# Reading the interface of a minibinder against a bacterial microcompartment protein

The starting design is a helical minibinder of 72 residues, set against a bacterial microcompartment protein.

Target sequence: MAKGVALGFIETRGNTGAVNAIDAMLKTANVEFVKRVEIGGGYVTALVRGEVGAVRSSVEAGAEAAARVGELVCTNIIPSAHEEVFELLMLNK

Starting binder: DNEEEIVEEARKLSPPEAKEFVIEYAEEILERVGDRRVEFVIELLEETDPKNSHTIYIVMLVVLIENFGENQ

Co-folded model of the target and the binder:
């Protein structure tokens, strides 16, 4: 896939940060919500996808929103992920 | 064999160790079920840099367990 679809994620400790990050990410640019994953210990990760520029803008805004109201742990962007990876992510929400 | 226990153990690993652990787990799944999507997950995990965080590895571990875990 020459251009691929970017995957962005924000990890917070606590749900409040995650909810605010998701809200900001979806409002800031044309990205699609992919999944909310709890990994234990109160850590929550929110994943979005879209064009890499949109994902970068959304993750920046989401990180700012999360840090304002809660504990931001980590952000990252994977510039290109195969469609089949997203399909797997979305099978069980 | 407890799915929560597997994730708890992986969360304690350093980022490079988590990367290796989850890739090995995914490779065992691929060998068992042959699902092409798992091949692309492995490729994604191999291409990511664990430098500062194990987050993507643990997230993908949870997802792999949800979809291919032993309790079916």
């Amino acid at each position: 896939m020459a251009k691929g679809v970017a995957l962005g994620f924000i990890e917070t400790r606590g749900n409040t940060g995650a909810v605010n990050a998701i809200d900001a990410m979806l409002k800031t640019a044309n990205v699609e919500f992919v999944k909310r994953v709890e990994i234990g210990g109160g850590y929550v990760t929110a994943l979005v996808r879209g064009e890499v520029g949109a994902v970068r803008s959304s993750v920046e805004a989401g990180a700012e929103a999360a840090a304002r109201v809660g504990e931001l742990v980590c952000t990252n962007i994977i510039p290109s992920a195969h469609e089949e990876v997203f399909e797997l992510l979305m099978l069980n929400k | 064999d407890n799915e929560e226990e597997i994730v708890e153990e992986a969360r304690k690993l350093s980022p490079p160790e988590a990367k290796e652990f989850v890739i090995e787990y995914a490779e065992e799944i691929l060998e068992r079920v042959g699902d092409r999507r798992v091949e692309f997950v492995i490729e994604l995990l191999e291409e990511t840099d664990p430098k500062n965080s194990h987050t993507i590895y643990i997230v993908m571990l949870v997802v792999l367990i949800e979809n291919f875990g032993e309790n079916q």

Binder helix 4 lies across the target's strands. Its Thr55 hydrogen-bonds to target Glu11, while Ile56, Ile58, Val59 and Val62 cover a largely nonpolar surface that includes target Phe9, Val37, Ile39, Leu47 and Ile78. Further along, binder Met60, Val63, Asn67 and Phe68 meet the leucines of a target helix, and binder Glu66 pairs with target Lys35.

From binder helix 3, Arg37 forms a salt bridge with target Glu87, Phe40 rests against target His82 and Glu84, and Leu44 touches target Ile78. Helix 1 contributes Arg11, which reaches target Ile39 and Gly40.

All structures and outcomes here reflect a computed view of the interface, not laboratory measurements. Every mutation is in the binder, and each candidate is compared with the current lead, initially the starting design.

## 1. Phe40Asn and Val41Tyr

Combining Phe40Asn and Val41Tyr in helix 3 is predicted to destabilize the complex. Asn40 hydrogen-bonds to target Glu84, and Tyr41 presses against target Val85, Leu88 and Leu89, where valine made little contact. However, binder Arg11, Thr48 and Thr55 each lose a packing partner, so the local gains may come at the expense of the wider fit.

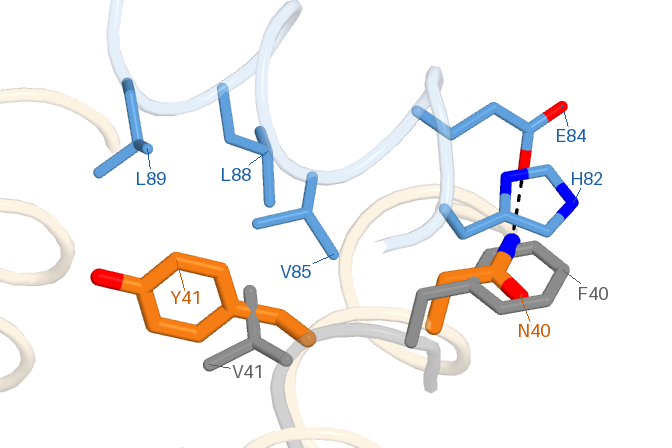
Phe40Asn and Val41Tyr, with old side chains in gray, new ones in orange, and target His82, Glu84, Val85, Leu88 and Leu89 in blue. Throughout, dashed lines are the polar contacts of just the one model drawn; the text goes by what most predictions agree on, which may be fewer bonds.

## 2. Val59Trp

Val59Trp, in the middle of helix 4, scores far below the current lead. Valine fits against target Val37, Thr45 and Leu47. Tryptophan gives up Thr45 and reaches target Lys35 and Leu89, while the binder shifts and its Arg11 stops packing against target Ile39 and Gly40. The indole ring is probably too large for this site.

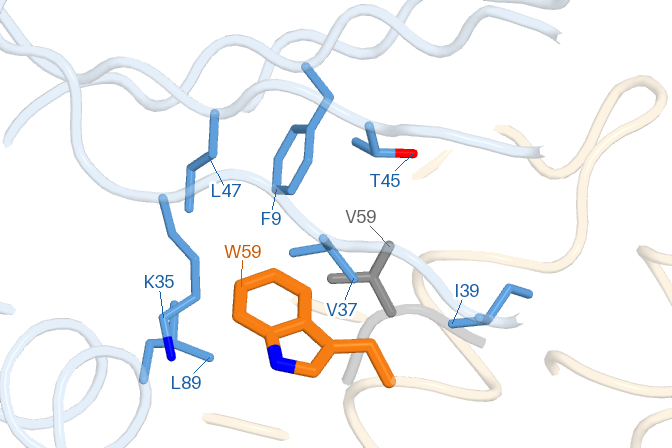
Val59Trp among target residues including Lys35, Val37, Thr45, Leu47 and Leu89.

## 3. Asn67Asp

Asn67Asp, late in helix 4, leaves predicted binding about the same, and is not kept. Aspartate still touches target Leu91 but loses asparagine's contact with target Leu88 and its hydrogen bond to target Asn92. That bond appears dispensable.

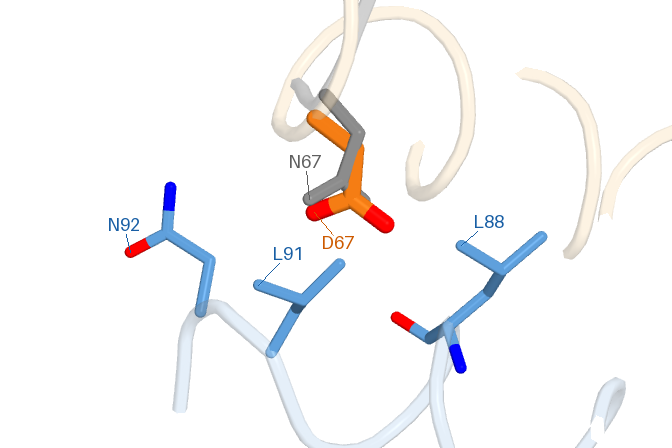
Asn67Asp beside target Leu88, Leu91 and Asn92.

## 4. Arg37Leu and Asn67Ser

The calculation strongly disfavors Arg37Leu with Asn67Ser. This candidate cannot be placed reliably on the target, so its contacts are unknown. Leucine cannot reproduce arginine's salt bridge to target Glu87, a plausible cost, although shortening binder residue 67 may also matter.

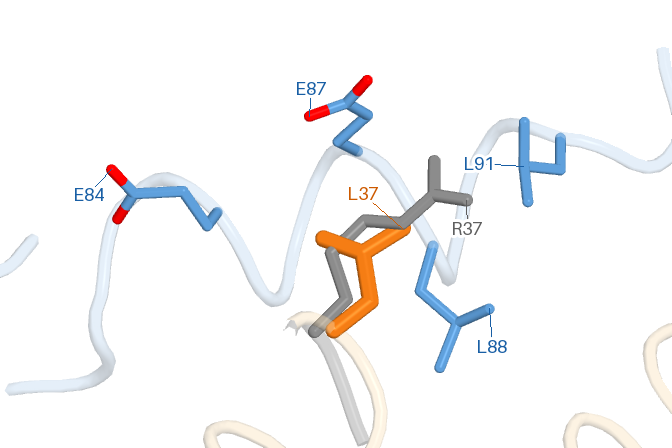
Arg37Leu with target Glu84, Glu87, Leu88 and Leu91.

## 5. Val41Ala

Val41Ala is predicted to stabilize the complex, and this candidate becomes the current lead. Both valine and alanine only graze target Val85 and Leu88. The changes lie nearby: binder Arg37 gains target Leu91 and binder Leu44 gains target Ala81, while binder Asn67 loses target Leu88. A smaller side chain may let helix 3 settle more closely against the target.

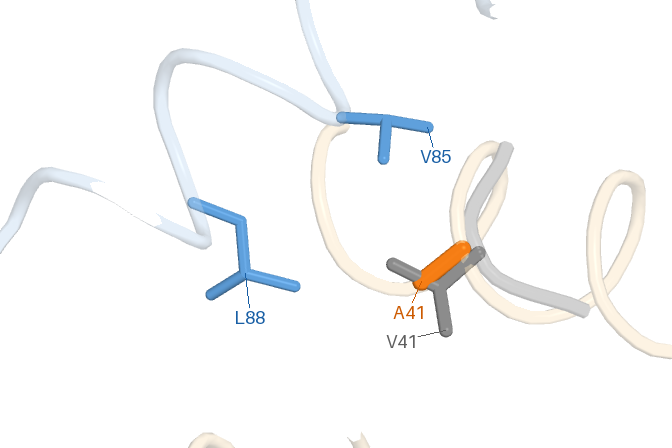
Val41Ala facing target Val85 and Leu88.

## 6. Met60Leu and Asn67Ile

Added to the Ala41 lead, Met60Leu and Asn67Ile are predicted to impair binding severely. Leu60 scarcely reaches target Leu89, which the longer methionine contacts, and Ile67 moves from target Leu91 to Leu88. Binder Leu44 also loses target Ala81. Either branched replacement could fit helix 4 poorly to the target, but their effects cannot be separated.

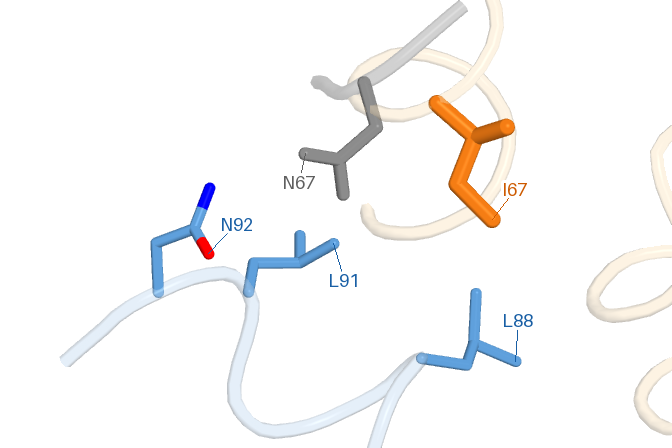
Asn67Ile near target Leu88, Leu91 and Asn92.

## 7. Arg36Tyr

With Arg36Tyr in helix 3, the candidate scores about level with the current lead, which stays. Arginine's salt bridge to target Glu84 gives way to a glancing contact, and binder Met60 and Val63 lose some packing. Meanwhile, binder Arg37 regains a salt bridge to target Glu87 that the current lead lacks, perhaps in compensation.

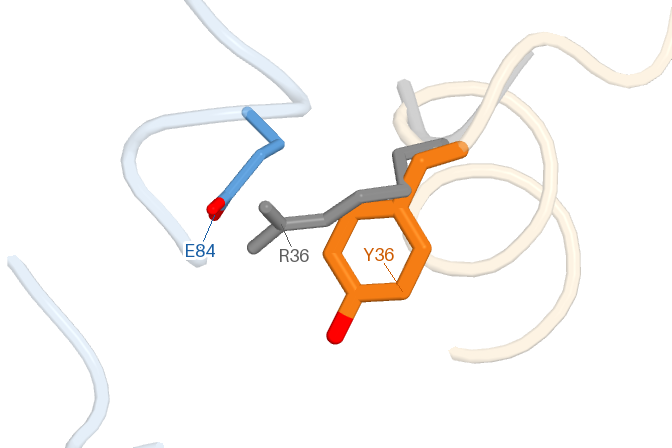
Arg36Tyr next to target Glu84.

## 8. Thr55Asn

Thr55Asn, early in helix 4, is disfavored by the calculation. In the current lead, threonine nestles among target Phe9, Glu11, Thr45 and Cys74 and hydrogen-bonds to Glu11. Asparagine retains only Cys74. Polarity alone seems insufficient, since threonine offers a hydroxyl and a methyl group in one compact shape.

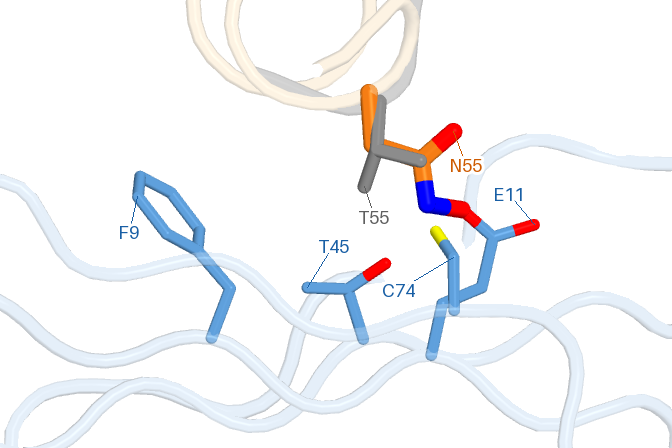
Thr55Asn among target Phe9, Glu11, Thr45 and Cys74.

## 9. Arg11Phe and Leu44Met

Together, Arg11Phe in helix 1 and Leu44Met in helix 3 are predicted to destabilize the complex greatly. Phe11 keeps target Ile39 and adds target Tyr43, but binder Val62 loses its own contact with Ile39. Met44 retains target Ile78 and Val85 without Ala81. The new aromatic contact may displace existing packing, though either mutation could be responsible.

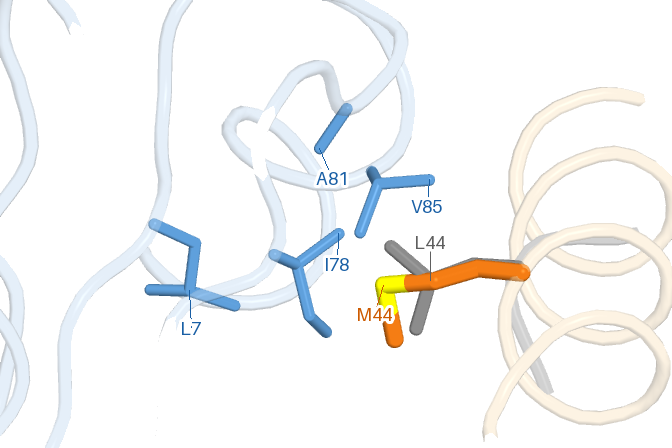
Leu44Met with target Leu7, Ile78, Ala81 and Val85.

## 10. Ser53Ala and Ile56Met

The candidate carrying Ser53Ala and Ile56Met scores far below the current lead. Binder loop residue 53 only skims the target in either form. Ile56 spans target Phe9 and Ile78, whereas methionine holds only Phe9, and binder Leu44 loses Ile78 as well. Looser packing around this target isoleucine is a likely contributor.

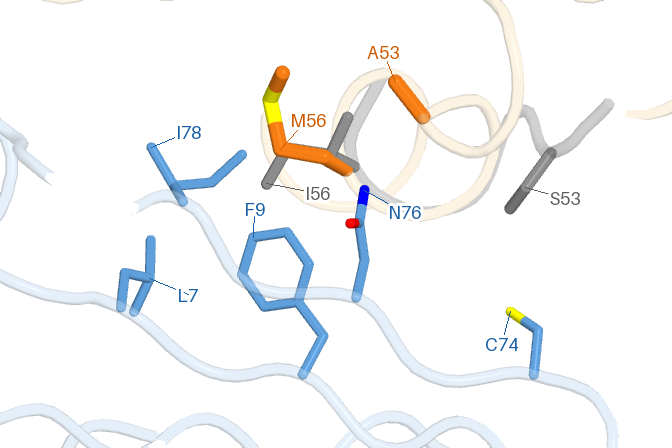
Ile56Met and Ser53Ala near target Phe9, Cys74, Asn76 and Ile78.

## 11. Ala41Ser and Ile56Gln

Ala41Ser with Ile56Gln is heavily disfavored by the calculation. Ser41, like alanine, makes little contact. Gln56 keeps target Phe9 but trades packing against target Ile78 for a hydrogen bond to target Asn76, and binder Glu66 loses its salt bridge to target Lys35. Both mutations bring polar groups near nonpolar surface, where shedding water may cost more than one hydrogen bond repays.

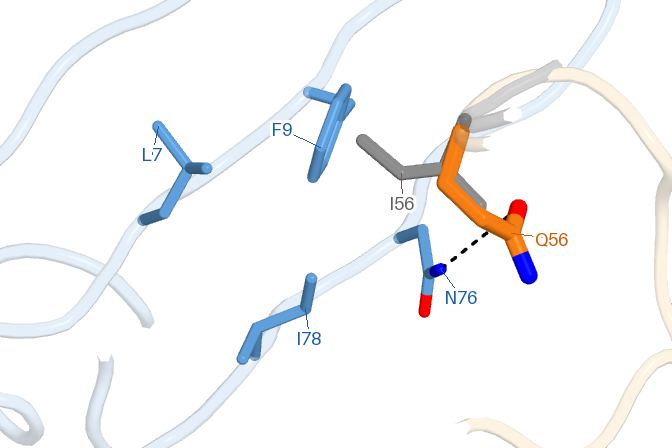
Ile56Gln with target Leu7, Phe9, Asn76 and Ile78.

## 12. Val63Ile and Phe68Val

Val63Ile and Phe68Val, both in helix 4, are predicted to impair binding sharply. Ile63 keeps valine's partners, target Lys35, Leu88 and Leu89, but Val68 loses the ring's contact with Leu88. Binder Arg37, Leu44 and Met60 also lose contacts. Crowding at position 63, lost reach at 68, or both could explain this.

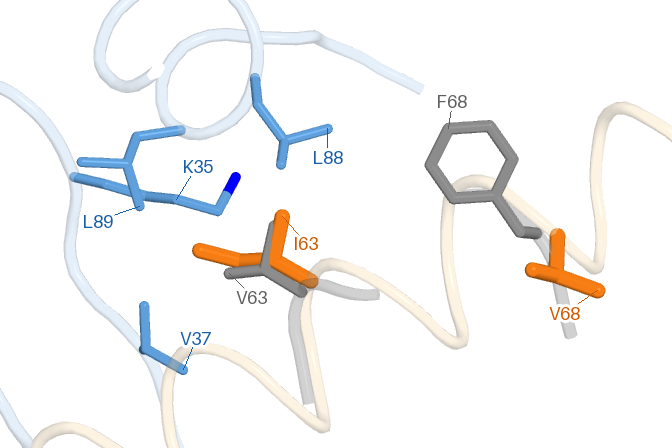
Val63Ile and Phe68Val against target Lys35, Val37, Leu88 and Leu89.

## 13. Val62Thr

Val62Thr in helix 4 scores below the current lead. Valine touches target Val37 and Ile39, while threonine keeps only Val37. Because the mutation swaps a methyl for a hydroxyl with little change in shape, it suggests that this patch prefers a fully nonpolar partner.

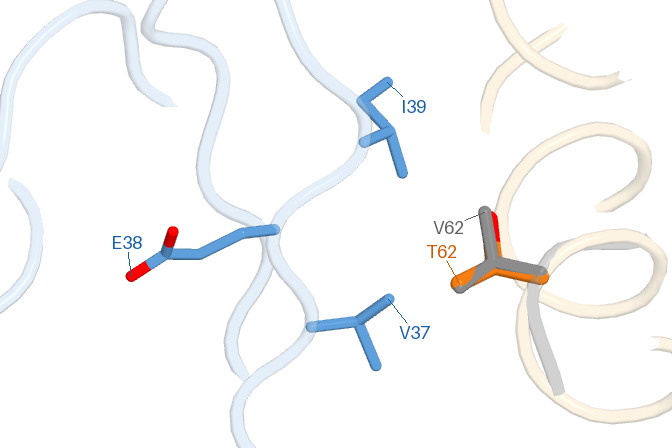
Val62Thr over target Val37, Glu38 and Ile39.

## 14. Arg11Leu and Arg37Ile

The pairing of Arg11Leu and Arg37Ile is predicted to destabilize the complex severely. In the current lead, binder Arg11 meets target Ile39, and binder Arg37 lies along target Glu84, Glu87 and Leu91. No dependable bound arrangement emerges for the candidate. This echoes candidate 4, which also replaces Arg37, though again a second mutation clouds the cause.

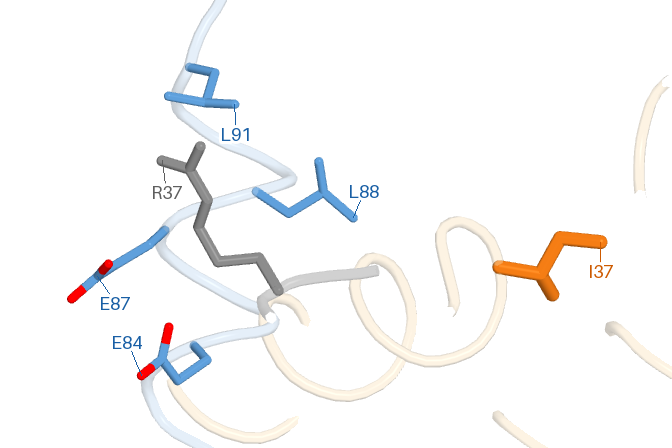
Arg37Ile, laid onto the earlier design's pose, with target Glu84, Glu87, Leu88 and Leu91.

## 15. Arg36Lys and Arg37Ile

Arg36Lys plus Arg37Ile scores far below the current lead. Lysine keeps the positive charge but not the salt bridge to target Glu84. Ile37 touches target Glu87 and Leu88, losing Glu84 and Leu91. Unlike in candidate 7, neither position now offers these glutamates an arginine, which may explain the difference.

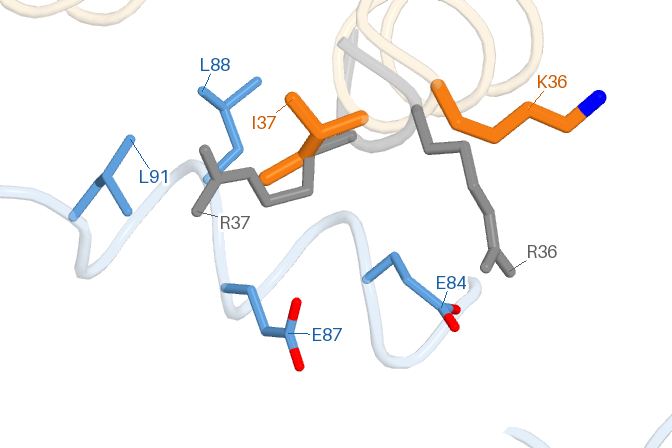
Arg37Ile and Arg36Lys opposite target Glu84, Glu87, Leu88 and Leu91.

## 16. Phe40Val and Phe68Tyr

The calculation disfavors Phe40Val with Phe68Tyr. Val40 still meets target His82 and Glu84, and Tyr68 still meets target Leu88. Binder Leu44 and Met60 lose target Ala81 and Leu89, respectively, but the contacts offer no clear explanation.

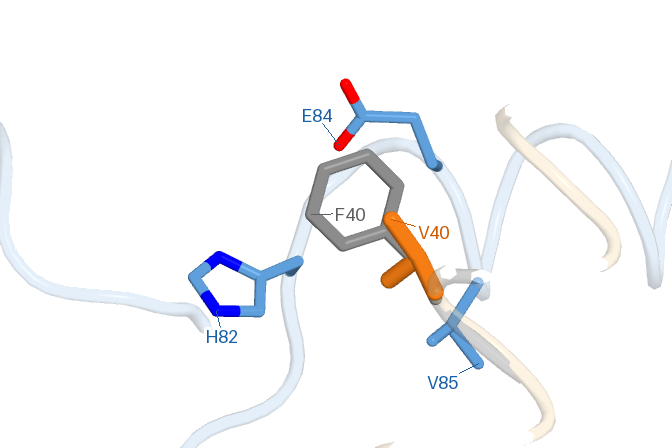
Phe40Val beside target His82, Glu84 and Val85.

## 17. Thr55Leu

Thr55Leu is predicted to impair binding greatly. Leucine retains threonine's neighbors, target Phe9, Glu11, Thr45 and Cys74, but cannot hydrogen-bond to Glu11. Covering a carboxylate without supplying a polar partner is probably costly. Asparagine loses the same bond in candidate 8, which supports its importance.

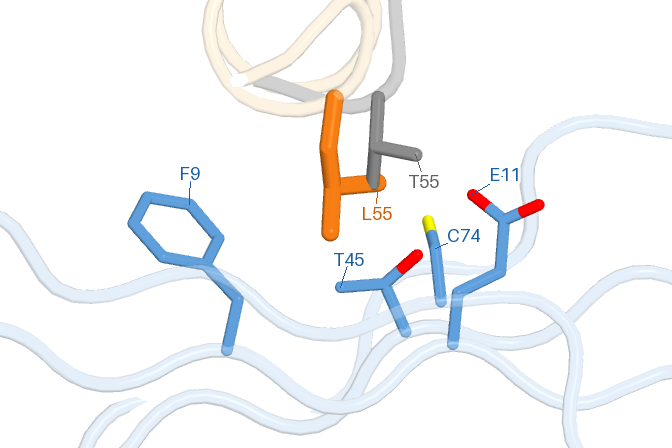
Thr55Leu surrounded by target Phe9, Glu11, Thr45 and Cys74.

## 18. Phe40Ala and Glu70Pro

Phe40Ala with Glu70Pro is predicted to improve binding, and both are kept. Ala40 retains target Glu84 and releases target His82, which now hydrogen-bonds to binder Glu43. Removing the ring may make room for that bond. Binder loop residue 70 has no lasting target contact in either form, though proline might stiffen the tail, so neither mutation can take sole credit. The gain comes despite binder Leu44, Met60 and Phe68 losing target Ala81, Leu89 and Leu88, respectively.

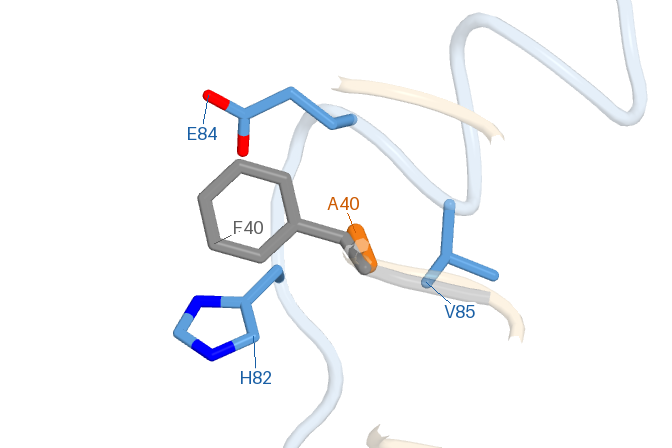
Phe40Ala beside target His82, Glu84 and Val85.

## What the predictions favor for this target

The best design is candidate 18, which carries Phe40Ala, Val41Ala and Glu70Pro. It scores far above the starting design, and its interface is predicted with confidence.

Final binder: DNEEEIVEEARKLSPPEAKEFVIEYAEEILERVGDRRVEAAIELLEETDPKNSHTIYIVMLVVLIENFGPNQ

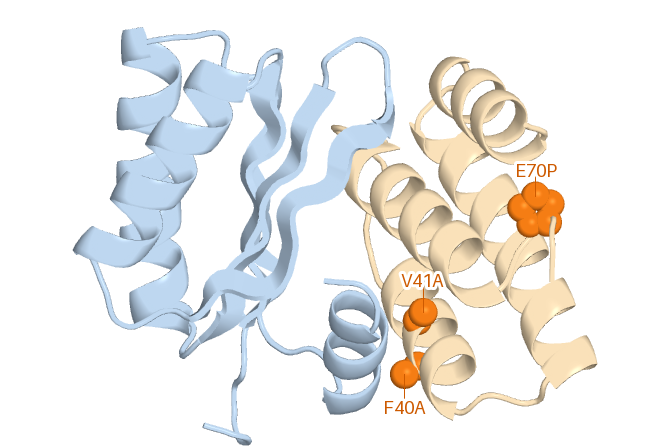
The whole final complex, with the target in pale blue, the binder in pale orange, and side chains that differ from the start as orange spheres.

Against the target's strands, the predictions favor compact, branched side chains on binder helix 4. Thr55 supplies a hydroxyl for target Glu11, while nonpolar Ile56, Val59 and Val62 cover the adjoining surface. Single mutations support the choices at 55, 59 and 62, whereas the case for Ile56 rests on paired changes. Binder Arg11, Leu44, Ile58 and Val63 extend the packing, and binder Glu66 pairs with target Lys35.

Against the target's helix, the predictions favor keeping binder Arg37 beside target Glu84 and Glu87, although it is never mutated alone. They also favor alanine at binder position 41, and at 40 when accompanied by Pro70. Binder positions 36 and 67 tolerate tyrosine and aspartate, respectively.

The calculations argue against a bulky ring at binder position 59, a hydroxyl at 62, and losing the hydrogen bond at 55. Extra local contacts are no guarantee of improvement, because the predicted fit to this target can benefit from a smaller side chain.